# Minibinder mutations against glycine cleavage system H protein

The target is glycine cleavage system H protein from Cellvibrionales.

Target sequence: MSNVKYTESHEWFSVDGDEVTVGITDFAQSQLGDVVFVELPEEGAELAAGDEVAVIESVKAAGDISLPFAATVVAINGALPDDPELVNSDPMGEGWFMRVRPQNPADLDQLLSADAYTALIDGE

Starting binder sequence: SEREIRRLRRRIAKLERTLQRNIDSRAAAAEGARESGGADRREFERRHATYTRNIELTKYAIGNIEEQLAEALQ

Here is the predicted structure of the unmutated complex.
């Protein structure tokens, strides 16, 4: 059972120790349509809260990922440049974007639970 | 607006670079397939198909943004 949290901007965060894996939700990818390109940060990059850290281009729209907390990029998903469709087909698995280490783990407490996120997207 | 036009142009530029990268990768995969046999050849052929799909979708995305840009310039 992974510890997955969410934002109102439809990012998911899977917590494993001091590292957090980040991507976009199934709801987000369905709204974007077919993904053709993603722009990922550099490994080792220092990210500030609110930074736009990834860009997503689809056939019909642009989207992004922003983190509501400061973190260091530990890894990126190297499969995405050649296989951006993974974001559509497996958004919460193989379609992950990056793994980060939050500067202050307590900042994760403000993220939405799965139940809160489900209520959010049902109200949309 | 001027800000929206600049945004659309930046998006097109990024997609054109993505398109060219996929074209180059497809050519390299085609060369790899010609120089390989067995499982290696089949892997290059699979990559070639992936890059072909990426090229088609990227062209379509560029076309959609070009339509938006033309409308914004009116």
């Amino acid at each position: 059972m992974s510890n997955v949290k969410y934002t109102e901007s439809h990012e998911w965060f899977s917590v494993d120790g001091d590292e957090v894996t980040v991507g976009i939700t199934d709801f987000a990818q369905s709204q974007l349509g077919d993904v053709v390109f993603v722009e990922l940060p550099e490994e080792g990059a220092e990210l500030a809260a609110g930074d736009e850290v990834a860009v997503i281009e689809s056939v019909k729209a642009a989207g992004d990922i922003s983190l509501p907390f400061a973190a260091t990029v530990v890894a990126i998903n190297g499969a995405l440049p050649d296989d951006p469709e993974l974001v559509n087909s497996d958004p919460m698995g193989e379609g992950w974007f990056m793994r980060v280490r939050p500067q202050n783990p307590a900042d994760l407490d403000q993220l939405l639970s799965a139940d809160a996120y489900t209520a959010l997207i049902d109200g949309e | 607006s001027e800000r929206e036009i600049r945004r659309l142009r930046r998006r097109i530029a990024k997609l054109e670079r993505t398109l060219q990268r996929n074209i180059d990768s497809r050519a390299a995969a085609a060369e790899g397939a010609r120089e390989s046999g067995g499982a290696d050849r089949r892997e290059f052929e699979r990559r070639h198909a992936t890059y072909t799909r990426n090229i088609e979708l990227t062209k379509y995305a560029i076309g959609n943004i070009e339509e938006q840009l033309a409308e914004a310039l009116q």

All structures and outcomes here are computed predictions, untested by experiment.

## p.Thr58Phe

Introducing p.Thr58Phe into the binder greatly decreases its predicted affinity. Thr58, on helix 2, only grazes target Val36, and the mutant cannot be placed reliably on the target. There is probably too little room for a ring.

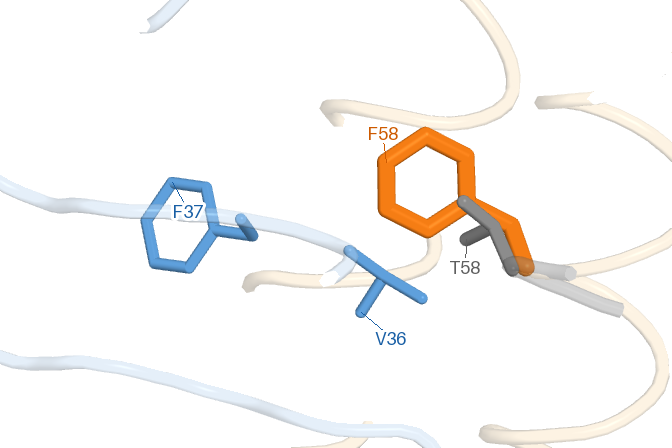
p.Thr58Phe overlaid on the earlier pose near Val36 and Phe37, with the old side chain gray, the new one orange and these target residues blue. These views use one predicted model apiece and draw its polar contacts as dashes; the description keeps to bonds found in a majority of the models.

## p.Tyr51His and p.Leu57Met

Relative to the running best, p.Tyr51His with p.Leu57Met makes the predicted interaction far weaker. On helix 2, Tyr51 lies against target Asp82 and hydrogen-bonds to it, while Leu57 covers target Val36 and Val59. No convincing complex remains, and either mutation could be responsible.

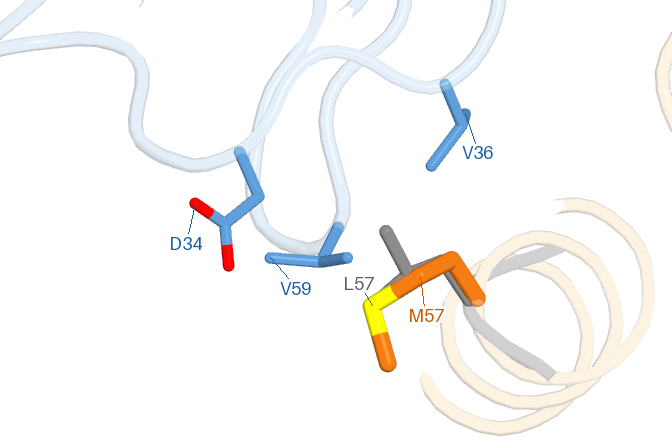
p.Leu57Met overlaid on the earlier pose, with target Asp34, Val36 and Val59.

## p.Arg7Tyr and p.Tyr51Phe

Carrying p.Arg7Tyr and p.Tyr51Phe, the binder is expected to attach more firmly. On helix 1, Arg7 has no lasting contact, and Tyr7 just brushes target Ala62. Phe51 still rests against target Asp82 without the hydrogen bond, suggesting that the hydroxyl is dispensable. Neither mutation can be credited alone, and both pass into the running best.

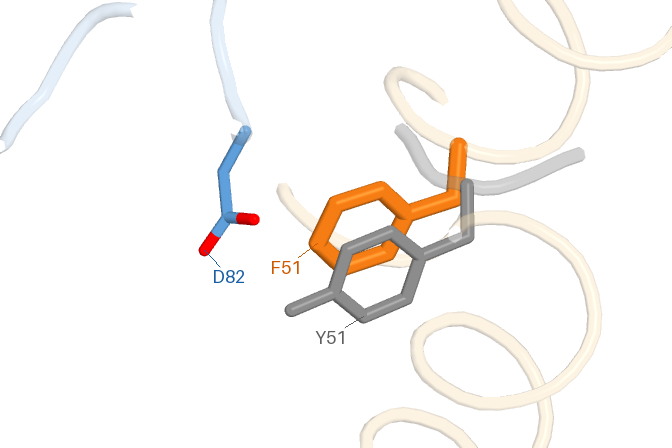
p.Tyr51Phe beside target Asp82.

## p.Thr18Phe

Judged against the running best, the p.Thr18Phe mutant's modelled hold is neither firmer nor looser. Thr18, on helix 1, contacts target Phe37, and the new ring also reaches Val36. Binder Thr58 gains contact with target Val36, while binder Ala61 loses target Val59. These changes may cancel, and threonine stays.

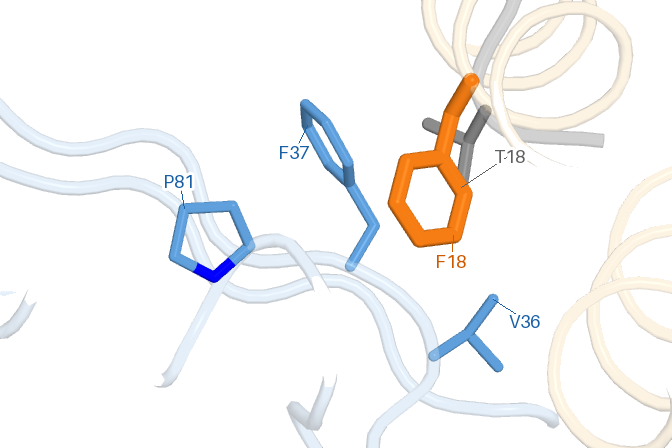
p.Thr18Phe with target Val36, Phe37 and Pro81.

## p.Ser25Phe and p.Tyr60Phe

Our calculations indicate that p.Ser25Phe with p.Tyr60Phe strongly disfavors complex formation. Ser25, on helix 1, has no persistent partner, while Tyr60, on helix 2, leans on target Val59. The mutant has no dependable pose, and either the added ring or the lost hydroxyl could be the cause.

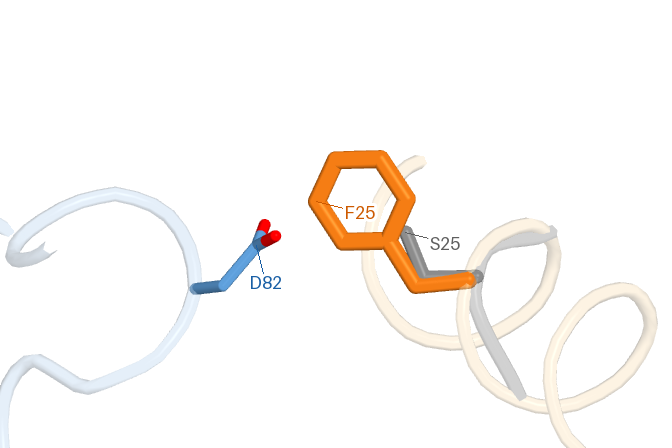
p.Ser25Phe overlaid on the earlier pose near target Asp82.

## p.Ile65Val

Introducing p.Ile65Val sharply decreases predicted affinity. Ile65, on helix 2, makes only glancing contact with target Glu57, yet removing one carbon leaves the binder's placement uncertain. The contacts do not explain so large a loss.

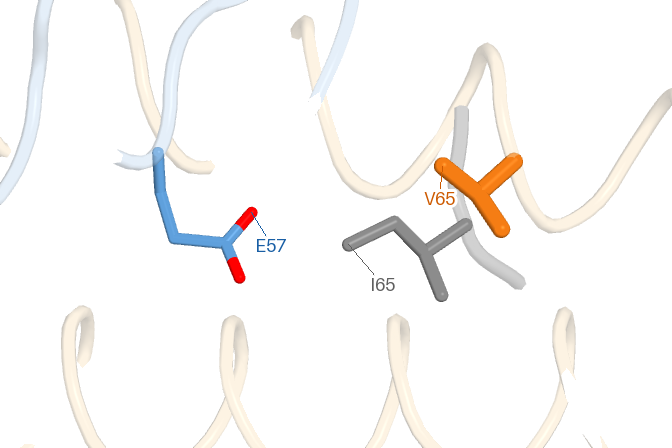
p.Ile65Val near target Glu57.

## p.Phe51Asn and p.Asn54Arg

Relative to the running best, p.Phe51Asn with p.Asn54Arg makes the computed interaction weaker. Binder Asn51 loses the ring's contact with target Asp82. One turn along, Arg54 keeps the hydrogen bond to the Asp82 backbone but trades packing against target Pro84 for salt bridges with Asp83 and Glu85. Meanwhile, binder Arg53 loses its own bridge to Glu85. The new charge pairs apparently do not repay these losses.

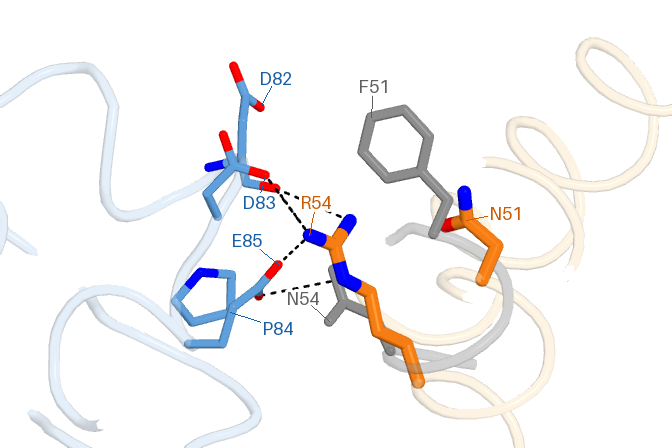
p.Asn54Arg and p.Phe51Asn with target Asp82, Asp83, Pro84 and Glu85.

## p.Arg21Tyr

Carrying p.Arg21Tyr, the binder is predicted to attach far more firmly. In the running best, Arg21 on helix 1 hydrogen-bonds to the target's Pro81 backbone and forms a salt bridge with Asp82. Tyr21 instead lies against Pro81 and hydrogen-bonds to Asp82.

Aromatic rings pair well with proline, so tyrosine plausibly satisfies both neighbors. It may also reseat the helix: binder Lys14 gains packing against target Phe37, and Leu15 against Val36 and Phe37, although binder Arg11 loses its packing against target Glu57. This mutant becomes the running best.

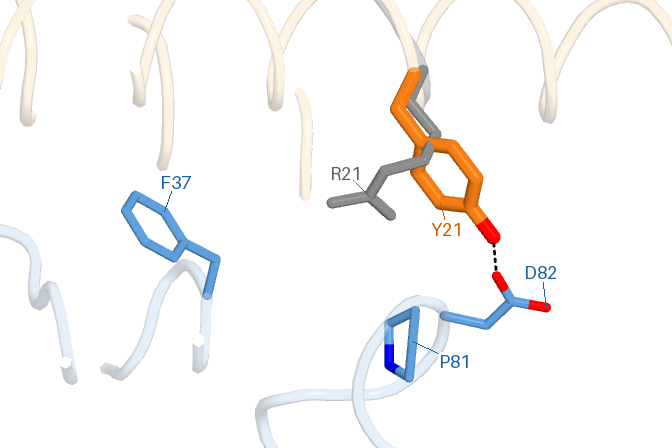
p.Arg21Tyr with target Phe37, Pro81 and Asp82.

## p.Leu57Val

Judged against the running best, the p.Leu57Val mutant's predicted hold is much looser. Binder Leu57 now spans target Asp34 and Val59, and with valine no clear binding mode emerges. The shorter side chain may not reach, and its β-branching suits a helix less well.

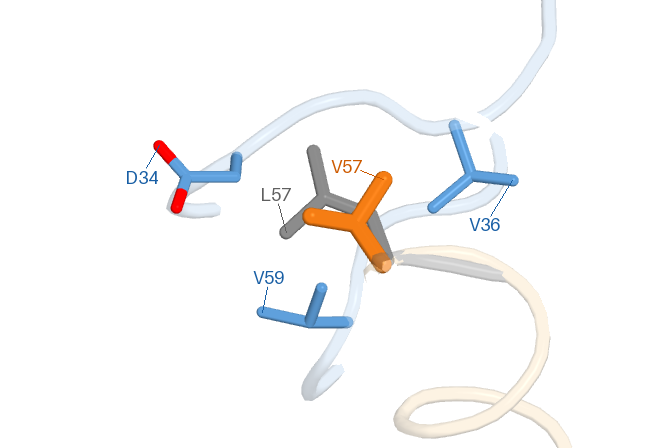
p.Leu57Val overlaid on the earlier pose, with target Asp34, Val36 and Val59.

## p.Arg53Ile

Our calculations indicate that p.Arg53Ile heavily disfavors binding. Arg53, on helix 2, lies along target Glu85 and pairs with its charge, whereas the mutant has no trustworthy pose. A branched hydrophobic side chain is probably a poor neighbor for that carboxylate.

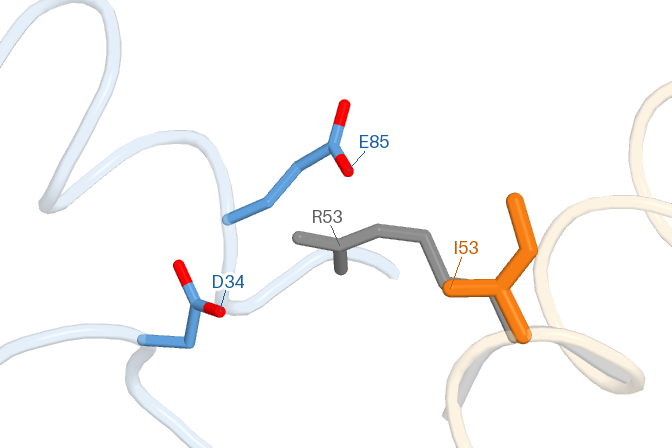
p.Arg53Ile overlaid on the earlier pose near target Asp34 and Glu85.

## p.Arg53His

Introducing p.Arg53His leaves predicted affinity about unchanged. Histidine loses the salt bridge and scarcely reaches target Glu85, so the bridge seems optional. Isoleucine's penalty therefore more likely reflects its shape or lack of polarity. Arginine stays.

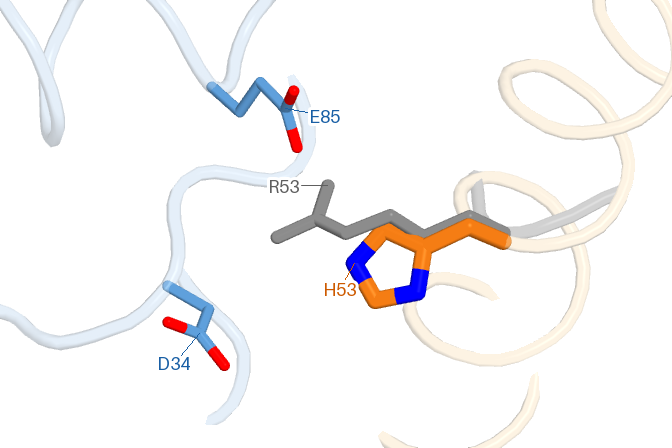
p.Arg53His near target Asp34 and Glu85.

## p.Tyr21Arg and p.Ala61Leu

Relative to the running best, p.Tyr21Arg with p.Ala61Leu makes the modelled interaction far weaker, with no reliable complex. The reversion removes the favorable tyrosine beside target Pro81 and Asp82. Leucine may add crowding where Ala61, on helix 2, meets target Val59.

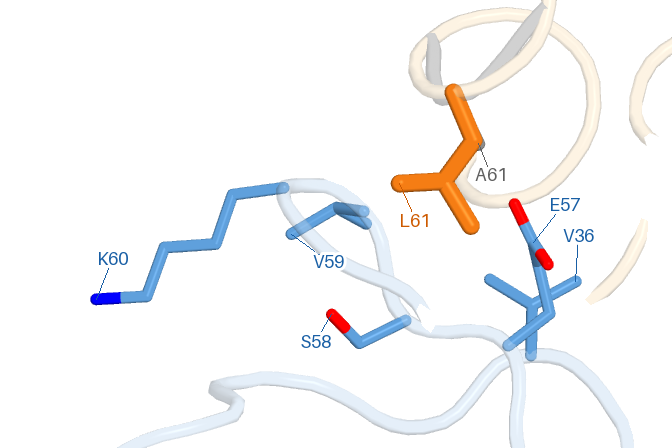
p.Ala61Leu overlaid on the earlier pose near target Val36, Ser58 and Val59.

## p.Thr50Arg and p.Ala61Phe

Carrying p.Thr50Arg and p.Ala61Phe, the binder is expected to attach much less firmly. Thr50, on helix 2, only skims target Asp82 and Asp83, while binder Ala61 sits against target Val59. The mutant does not dock convincingly, perhaps because the ring is too large, though the arginine may contribute.

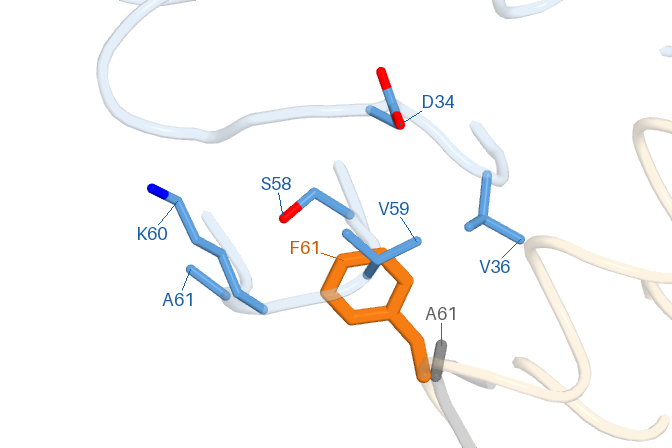
p.Ala61Phe overlaid on the earlier pose near target Asp34, Val36 and Val59.

## p.Tyr21Leu and p.Ala61Met

Judged against the running best, the computed hold with p.Tyr21Leu and p.Ala61Met is far looser, and the pose is unresolved. Leucine cannot reproduce tyrosine's hydrogen bond to target Asp82, and methionine needs more room than alanine beside target Val59. Their effects cannot be separated.

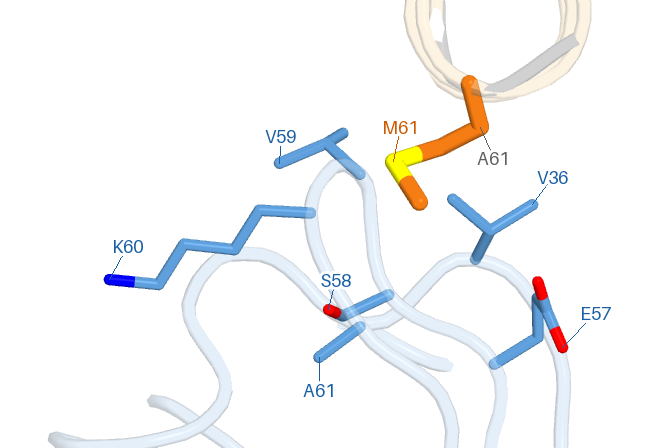
p.Ala61Met overlaid on the earlier pose near target Val36, Ser58 and Val59.

## p.Ala61Arg

Our calculations indicate that p.Ala61Arg alone strongly disfavors the complex. A long, charged side chain replaces the methyl against target Val59, and no definite pose survives. All four larger replacements occur in poorly faring mutants, which suggests a tight space, though only this one is tested singly.

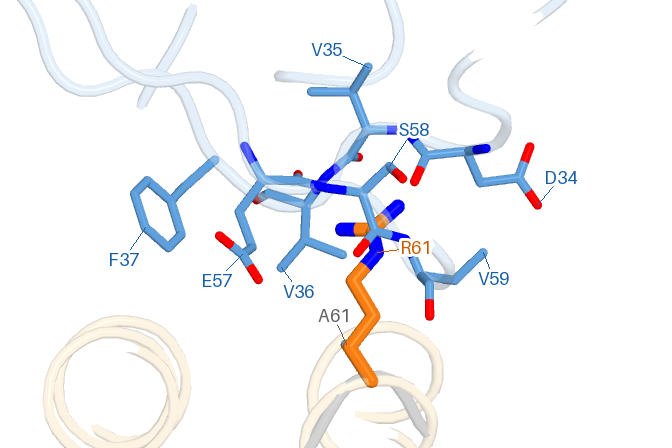
p.Ala61Arg overlaid on the earlier pose near target Val36, Phe37 and Val59.

## p.Arg11Asn and p.Phe51Gly

Introducing p.Arg11Asn and p.Phe51Gly greatly decreases predicted affinity, leaving no credible placement. On helix 1, neutral asparagine cannot keep Arg11's salt bridge to target Glu57. Glycine removes the ring beside target Asp82 and may loosen helix 2. Either could account for the loss.

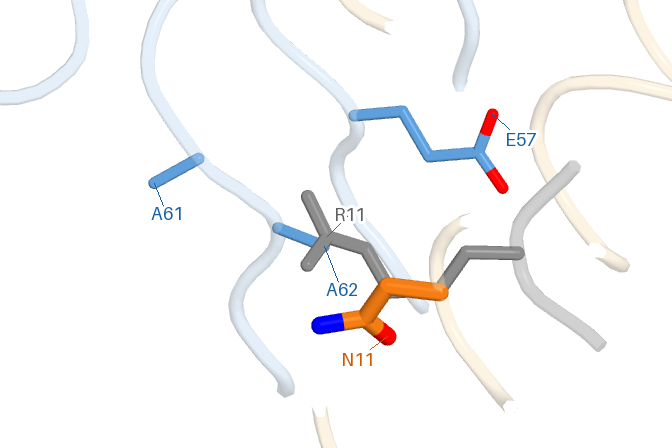
p.Arg11Asn with target Glu57, Ala61 and Ala62.

## p.Tyr21Gln and p.Tyr60Ile

Relative to the running best, p.Tyr21Gln with p.Tyr60Ile makes the predicted interaction weaker. Binder Gln21 holds neither of tyrosine's target partners, Pro81 and Asp82, and Ile60 only grazes target Val59, which Tyr60 covers. Binder Leu15 and Thr58 also lose their packing against target Val36. Thinner packing overall is the likely cause.

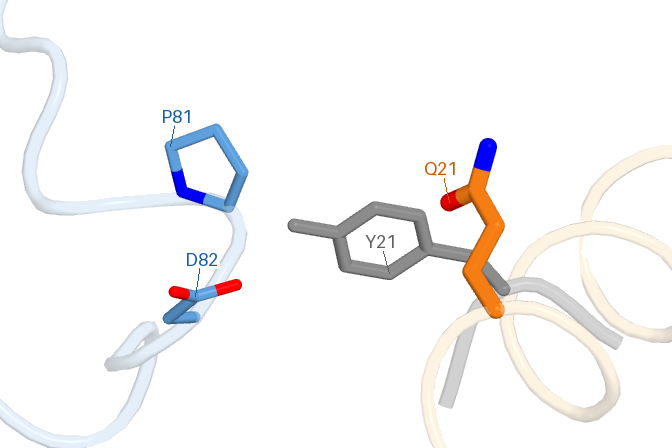
p.Tyr21Gln near target Pro81 and Asp82.

## p.Asn54Met and p.Tyr60Trp

Carrying p.Asn54Met and p.Tyr60Trp, the binder is predicted to attach far less firmly, without a well-defined pose. Binder Asn54 touches target Pro84 and hydrogen-bonds to the Asp82 backbone, a bond methionine's side chain cannot donate. Tryptophan may also fit target Val59 less well than tyrosine does.

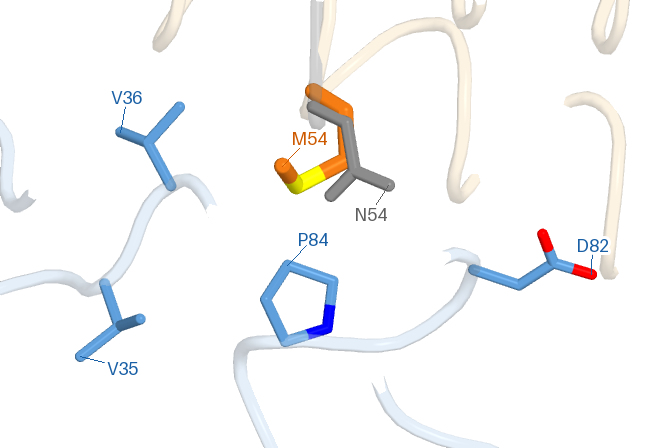
p.Asn54Met overlaid on the earlier pose near target Val36, Asp82 and Pro84.

## The final design and what the target wants

The best design carries p.Arg7Tyr, p.Arg21Tyr and p.Tyr51Phe. It has a confidently modelled interface and is predicted to bind far better than the start.

Final sequence: SEREIRYLRRRIAKLERTLQYNIDSRAAAAEGARESGGADRREFERRHATFTRNIELTKYAIGNIEEQLAEALQ

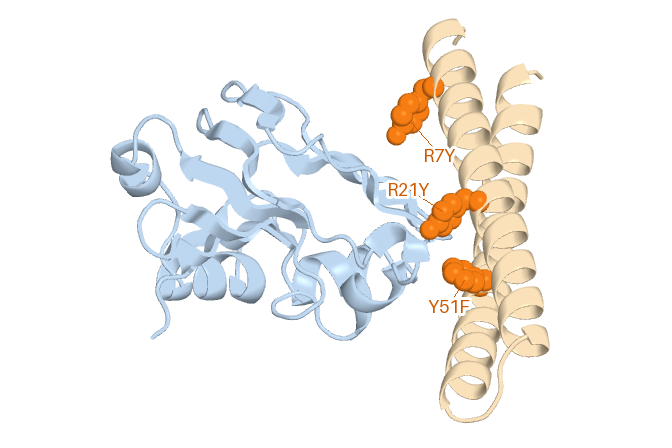
The final complex, with the target pale blue, the binder pale orange and the side chains that differ from the start as orange spheres.

The predictions favor a binder that meets target Pro81 and Asp82 with rings: most clearly Tyr21, and also Phe51, whose benefit is seen only together with Tyr7. Binder Asn54 adds a hydrogen bond to the backbone there. On helix 1, Lys14, Leu15 and Thr18 cover target Phe37, while the positive charges of Arg11 and Lys14 pair with target Glu57 and Glu39. On helix 2, Leu57, Tyr60 and a small Ala61 surround target Val59, whose backbone hydrogen-bonds to binder Asn64.

Binder position 53 accepts arginine or histidine, but not isoleucine. The predictions also argue against bulk at binder positions 58 and 61, and against shortening Leu57 or Ile65 to valine. Although this surface is acidic, close fit appears to matter more than extra salt bridges.